A helical minibinder against a DUF1905 domain-containing protein

The site on this target, a DUF1905 domain-containing protein from Bacteroidota, posed a problem of mixed chemistry. Its helices set nonpolar side chains among carboxylates, while the neighboring loops interspersed aromatic rings with lysine and arginine. A binder had to cover the greasy surface while accommodating charges of both signs.

Target sequence: MDIPLVDRECLLEKTPGKGGWTYTVIPEVPQDKHTPFGWVKVRGSIDGVEFKKHHLMPMGTGQLGLSVRAEIRKKIKKQAGDYAHVILYLDNEPLDVPEELLLCLQSEPDALQFFNSLHENEQHNYVKWIYSAKTDETKVDRIAKALDRLTQKLKCNDKG

Starting binder: MSEEEREEERVRRMRRRRRRLARIVERAIREVERRLEETDDEEEGEYLSMILYDLKNMLKALSQ

Predicted structure:
Amino acid sequence: MDIPLVDRECLLEKTPGKGGWTYTVIPEVPQDKHTPFGWVKVRGSIDGVEFKKHHLMPMGTGQLGLSVRAEIRKKIKKQAGDYAHVILYLDNEPLDVPEELLLCLQSEPDALQFFNSLHENEQHNYVKWIYSAKTDETKVDRIAKALDRLTQKLKCNDKG
Amino acid sequence: MSEEEREEERVRRMRRRRRRLARIVERAIREVERRLEETDDEEEGEYLSMILYDLKNMLKALSQ
């Protein structure tokens, strides 16, 4: 039995400039010190269009925003300046690999190969360890250490 | 090896790791910026801009 975090009309906004994205601010979910890169996974719907495994994004103002990608905007026929009915829940499913980590792994072929060879629970051990960091500095230190450990074919909790 | 020597080695290793990651992130930023300037696709532009934001935050953290 789930009670939604958000169940209201939300204003769609767009960041300025080329390549801006459409978003809505979600003040109900404060930026958590334990998830500094917006590692707050959500699921729910926007005007009845369901989604899972989305992340709330830091907007640089101390608030988190929900990205509303073009594929959803086309389905609901709305754009920045419009209101959409947003229903959000926390998503307690296992974490996906954040894109910034994946890009770092892609630059280190041996690390990527070993990471992909790991059982899912070991992949999640690395991701959870990295993203449980309380500060951005600790998080990037953990990413840097993880790349080195993965190149050495070490599981997250291996001594080495 | 003394405890002080072990700690000094750990600090040097982490500094090397951070420098390596910074170079990786800088290259990723340049590639994403290039793709963003070249794309005519609004969806790709939005995606690339979100990734670029995250990468720049990583680089900022690595510069401290």

The 64-residue binder met this surface with two helices. Each mutant was made from the current lead, initially the starting design, and compared with it. All structures and binding effects here were computed, not measured, and may be mistaken.

1. L62Y had a large negative predicted effect. Near the end of the binder's second helix, L62 had rested against target V140, whereas the tyrosine mutant could not be placed reliably on the target. A bulky, polar-tipped ring may have fitted poorly there, though no trustworthy structure was available to show it.

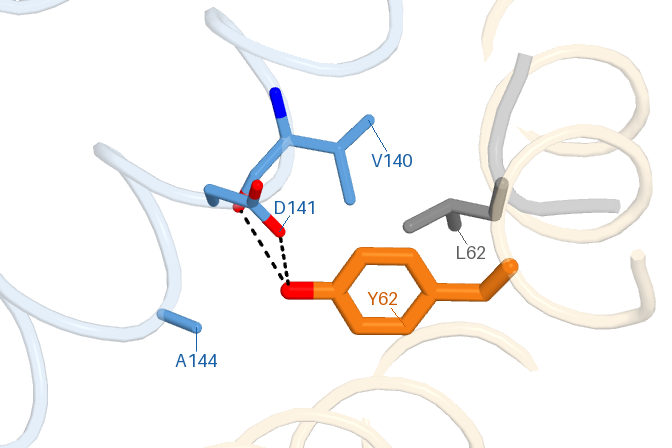
L62Y near target V140, D141 and A144, with the old side chain gray, the new one orange and target residues blue. In every panel, a dashed line is a polar contact in that particular model; some don't hold up in repeat predictions, and the text doesn't count them.

2. For Y53F, the predicted effect was neutral. In the second helix, Y53 had lain against target P58 and hydrogen-bonded to its backbone. Phenylalanine lost that bond and only grazed the proline, while binder Y47 gained contact with target E99 and binder M58 with target I143. Either the hydroxyl contributed little or those gains compensated. Tyrosine stayed.

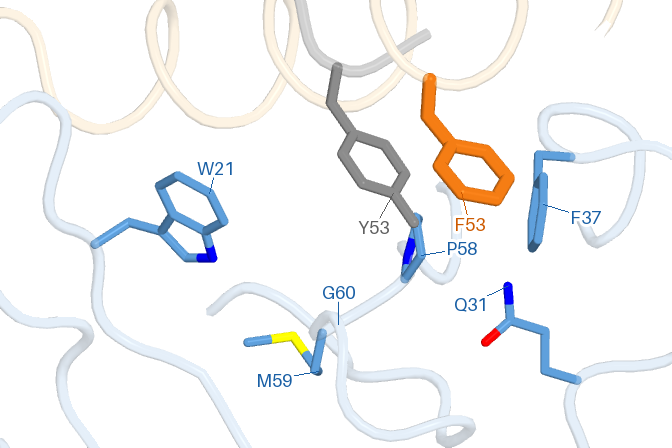
Y53F with target W21, Q31, F37 and P58.

3. The predicted effect of E42T was negligible. Early in the second helix, the glutamate had formed salt bridges with target K14 and R73; threonine gave these up and touched target A70 instead. Ion pairs compete with water, which may explain why these seemed dispensable. The mutation was not kept.

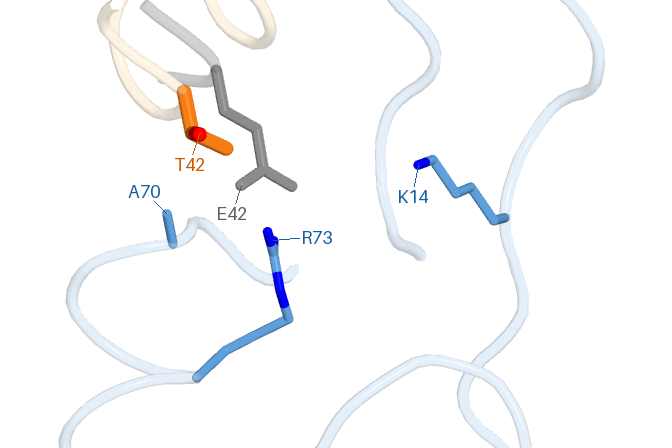
E42T beside target K14, A70 and R73.

4. R20H also came out neutral in the prediction. The first-helix arginine had made a salt bridge with target E108, and histidine leaned on the same glutamate and hydrogen-bonded to it. One polar partner apparently served as well as the other, and the current lead stood.

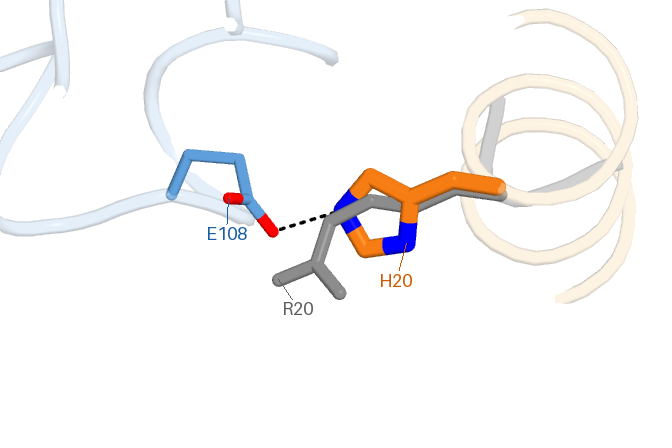
R20H opposite target E108.

5. G45L made no appreciable predicted difference. This second-helix glycine had just brushed target G19, and leucine found no lasting partner, although binder E42 picked up target A70. The added nonpolar bulk seemed to have nothing to bury itself against, and it was not retained.

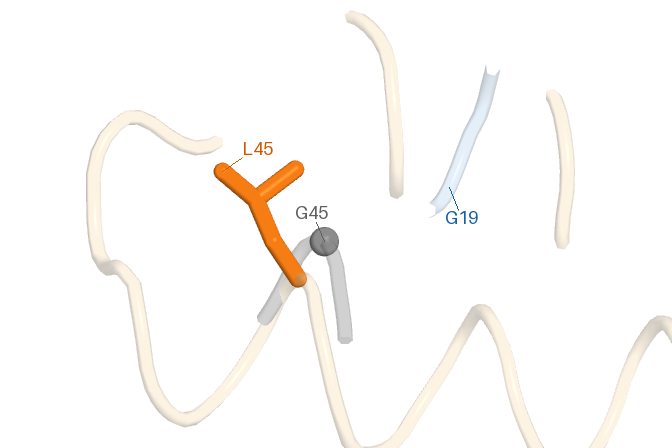
G45L near target G19.

6. Combining S49G/N57H/M58I/L62A in the second helix gave a negative predicted effect. Previously, S49 had hydrogen-bonded to the backbone of target G19, N57 had touched target F37, M58 had reached target F37, E100 and V140, and L62 had met V140 too. The mutant had no dependable bound structure. Lost nonpolar contact or a helix loosened by glycine could have been responsible, but no single mutation could be blamed.

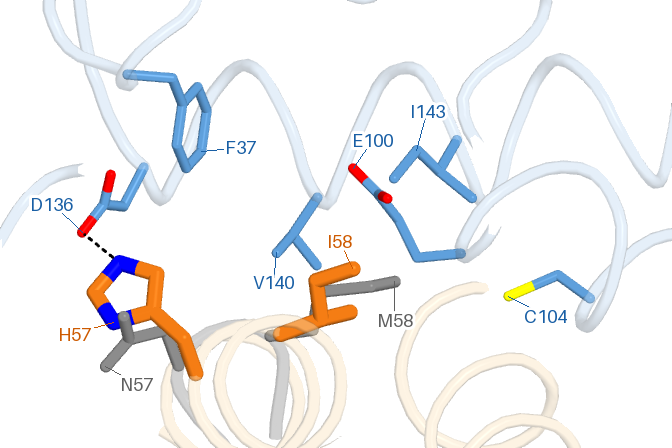
M58I and N57H with target F37, E100, D136, V140 and I143.

7. With D54I, the predicted effect was strongly positive. In the middle of the second helix, aspartate had held its negative charge close to target E100. Isoleucine instead nestled against that glutamate, probably removing repulsion and sparing the cost of stripping water from a binder carboxylate. Binder M14 lost contact with target D141 and binder E43 with target A70, but the mutant became the current lead.

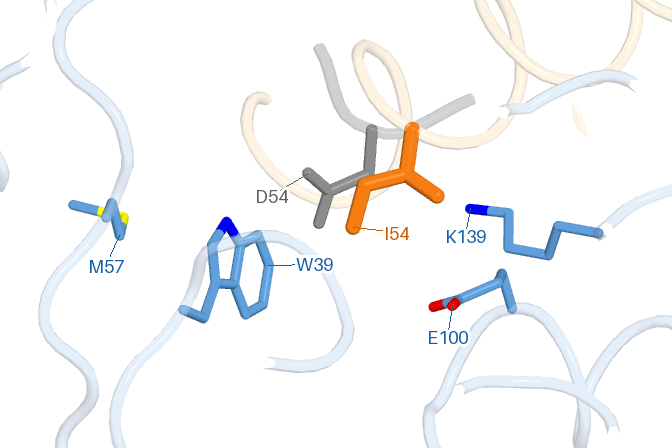
D54I among target W39, M57, E100 and K139.

8. E46R followed, and its predicted effect was positive. In the current lead, this second-helix glutamate no longer held a consistent contact with the target, and neither did the arginine. Direct contacts therefore did not explain the gain, though a change in overall charge might have contributed. R46 was carried forward.

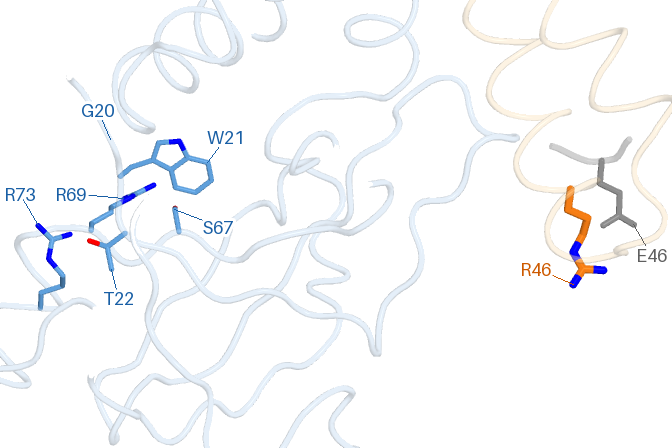
E46R near target W21, S67, R69 and R73.

9. The predicted effect of R17W was positive. In the first helix, arginine had stretched along target A144, K145 and D148, forming a salt bridge with the last. Tryptophan covered target E108, L147, D148 and T151 and hydrogen-bonded to D148. Meanwhile, binder R13 took over the salt bridge and binder M14 reached target K145. The broad indole seemed to add buried surface while leaving the aspartate well partnered, and W17 joined the current lead.

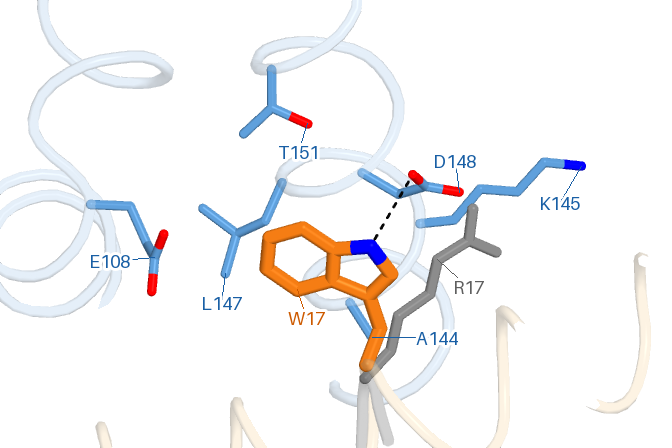
R17W with target E108, A144, K145, L147, D148 and T151.

10. Y47H produced a negative predicted effect. The second-helix tyrosine had only skimmed target E99, whereas histidine hydrogen-bonded to it. Elsewhere, binder D40 met target K18, and binder R46 reached target S67 but also approached the positively charged R69. Binder L21, I24 and A28 lost their respective contacts with target V140, C104 and L103. In this background, the shift along the first helix may have cost more than the hydrogen bond returned, and the mutant was set aside.

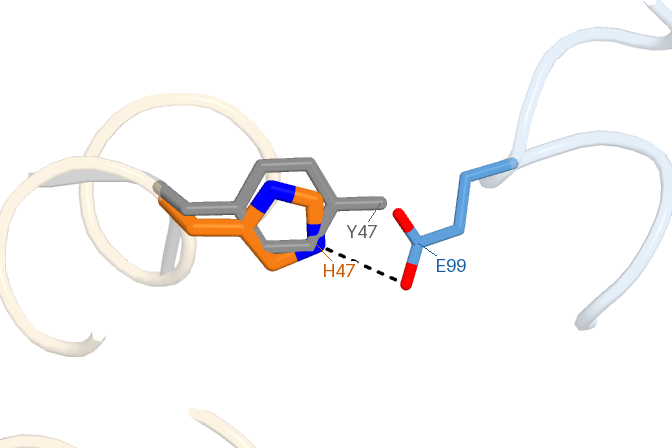
Y47H beside target E99, with the old binder superimposed on the new pose.

11. For R13N/M14P/R46W/I54S, the predicted effect was strongly negative. In the first helix, position 13 lost its salt bridge with target D148, and position 14 its hold on target A144 and K145. In the second, W46 gained contacts that arginine had lacked, with target W21, M57 and S67, while S54 touched target F37 in place of E100. A helix-disrupting proline and a small polar residue at 54 were both plausible liabilities, but their effects could not be separated. None of these mutations was kept.

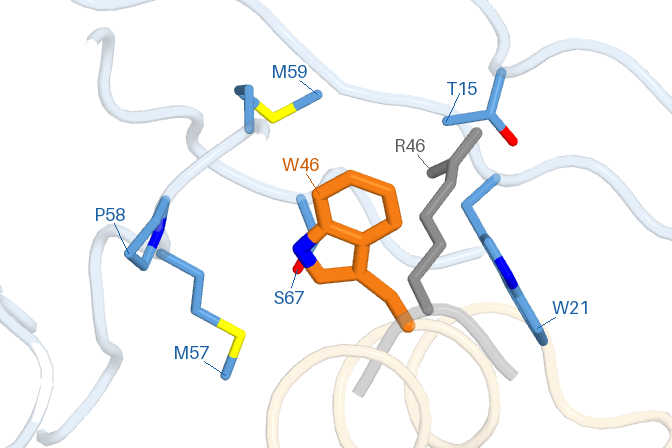
R46W near target W21, M57 and S67, with the old binder overlaid on the new pose.

12. A28L/Y47H/I51L/N57R had a positive predicted effect. In the first helix, L28 maintained alanine's contact with target L103. In the second, H47 lay against target E99 and hydrogen-bonded to it, and L51 extended isoleucine's contact with E99 to target E100 and L103. R57 rested on target F37 and formed a salt bridge with target D136, which asparagine had scarcely reached. Binder Y53 also gained a hydrogen bond to target Q31, though some contacts lapsed, including binder L21 with target V140. Since Y47H alone had been unfavorable, its companions presumably offset it or changed its setting. The whole set entered the current lead, with no individual credit assignable.

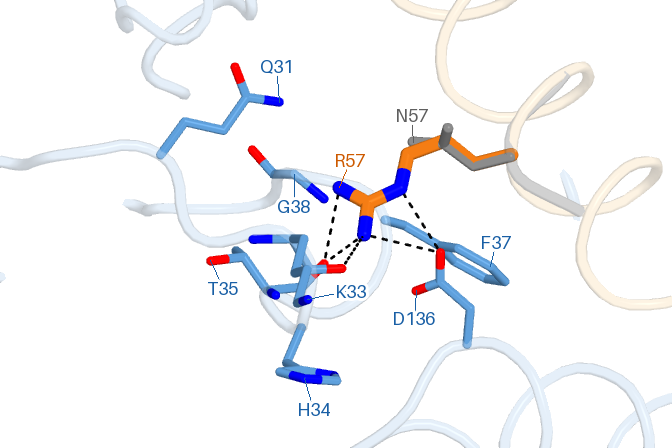
N57R with target Q31, K33, F37 and D136, the old binder superimposed on the new pose.

13. The predicted effect of E42D was neutral. The shorter acid preserved the contact with target W21 and the salt bridge with target R73, but lost a hydrogen bond to the backbone of target T22. Binder E43 gained one to the backbone of target A70. As with threonine earlier, position 42 appeared tolerant, and glutamate remained.

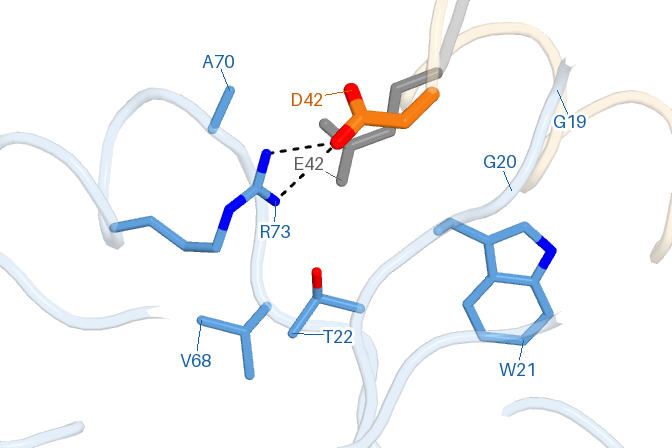
E42D alongside target W21, T22, A70 and R73.

14. L21I had a negative effect in the prediction. This first-helix leucine had sat against target C104, I143 and A144; isoleucine kept the latter pair but exchanged C104 for L147. Binder M14 moved from target A144 toward D148, and binder L51 lost target E100. Because the two side chains are isomers, shape or isoleucine's weaker helix preference was a likelier cause than size. Leucine was retained.

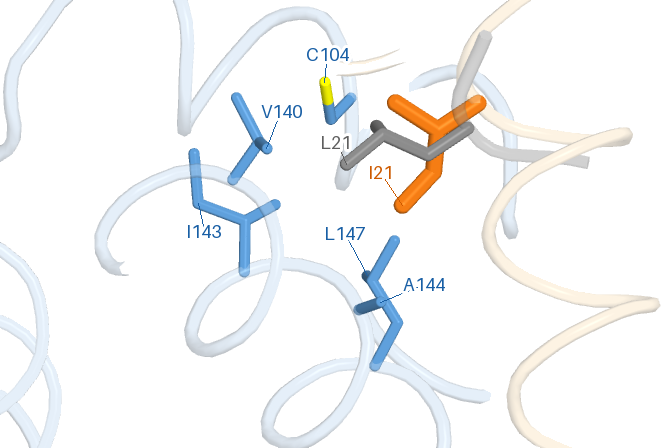
L21I among target C104, I143, A144 and L147.

15. E43D left predicted binding essentially unchanged. Near the start of the second helix, glutamate had formed a salt bridge with target R69, while the shorter aspartate made only glancing contact with R69 and A70. That ion pair seemed to add little, and the current lead stood.

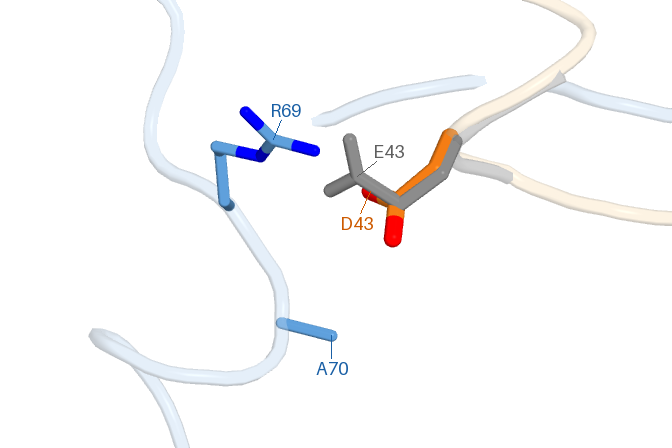
E43D next to target R69 and A70.

16. For I54V, the predicted effect was negligible. Isoleucine by now touched target F37, W39 and E100, and valine reached the same residues with one carbon fewer. This suggested that an uncharged, nonpolar side chain mattered more here than its exact length. I54 stayed.

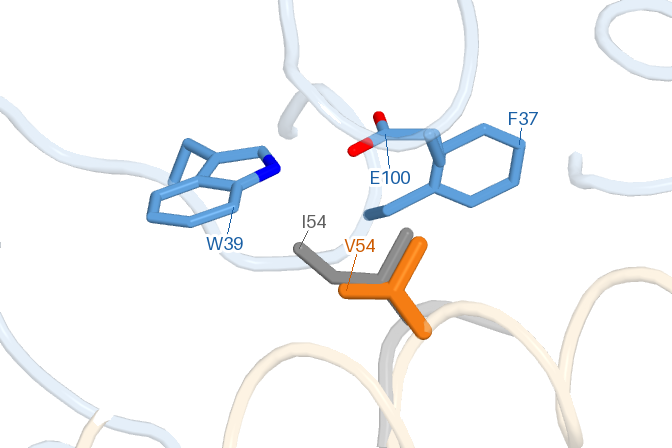
I54V against target F37, W39 and E100.

17. W17F/E38D/A61V/L62T gave a large negative predicted effect. Phenylalanine still touched target L147 and D148, but lost target E108, T151 and the hydrogen bond to D148; binder R13 also lost its close contact with D148. The other positions kept their partners: 38 faintly with target K18, 61 with target D136, E137 and V140, and 62 with V140. The visible losses pointed toward position 17, although the β-branched residues could also have weakened the end of the second helix. The combination was dropped.

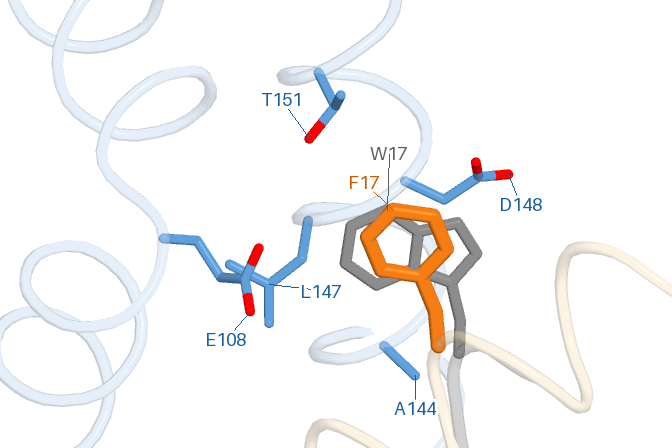
W17F with target E108, L147, D148 and T151.

The best design overall was mutant 12, carrying R17W/A28L/E46R/Y47H/I51L/D54I/N57R. It was predicted to be a large improvement on the start, with a confidently modelled interface.

Final binder: MSEEEREEERVRRMRRWRRRLARIVERLIREVERRLEETDDEEEGRHLSMLLYILKRMLKALSQ

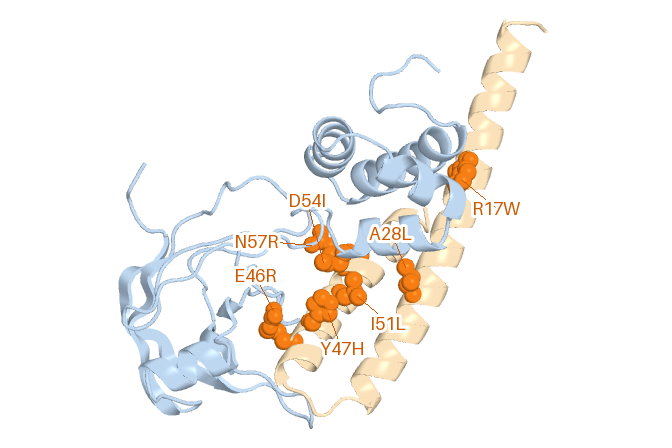
The final complex, with the target pale blue, the binder pale orange and side chains that differ from the start shown as orange spheres.

Taken together, the predictions favored nonpolar coverage of this target, with polar partners at the margins. The clearest preference was at binder position 54, where isoleucine or valine suited target F37, W39 and E100. On the first helix, they favored tryptophan at 17, spanning target L147 and T151 and bonding to D148, and leucine at 21 against target C104, I143 and A144. Binder M58 and L62 covered target V140, though methionine was never tested separately.

Arginine was preferred to glutamate at 46, for unclear reasons. Binder L28 and L51 around target L103, H47 at target E99 and R57 at target D136 were supported only as a group. Binder positions 20, 42, 43, 45 and 53 tolerated the substitutions tried, even when a salt bridge or hydrogen bond was lost. The predictions argued against an acid at 54, isoleucine at 21, tyrosine at 62, and histidine at 47 without its accompanying mutations.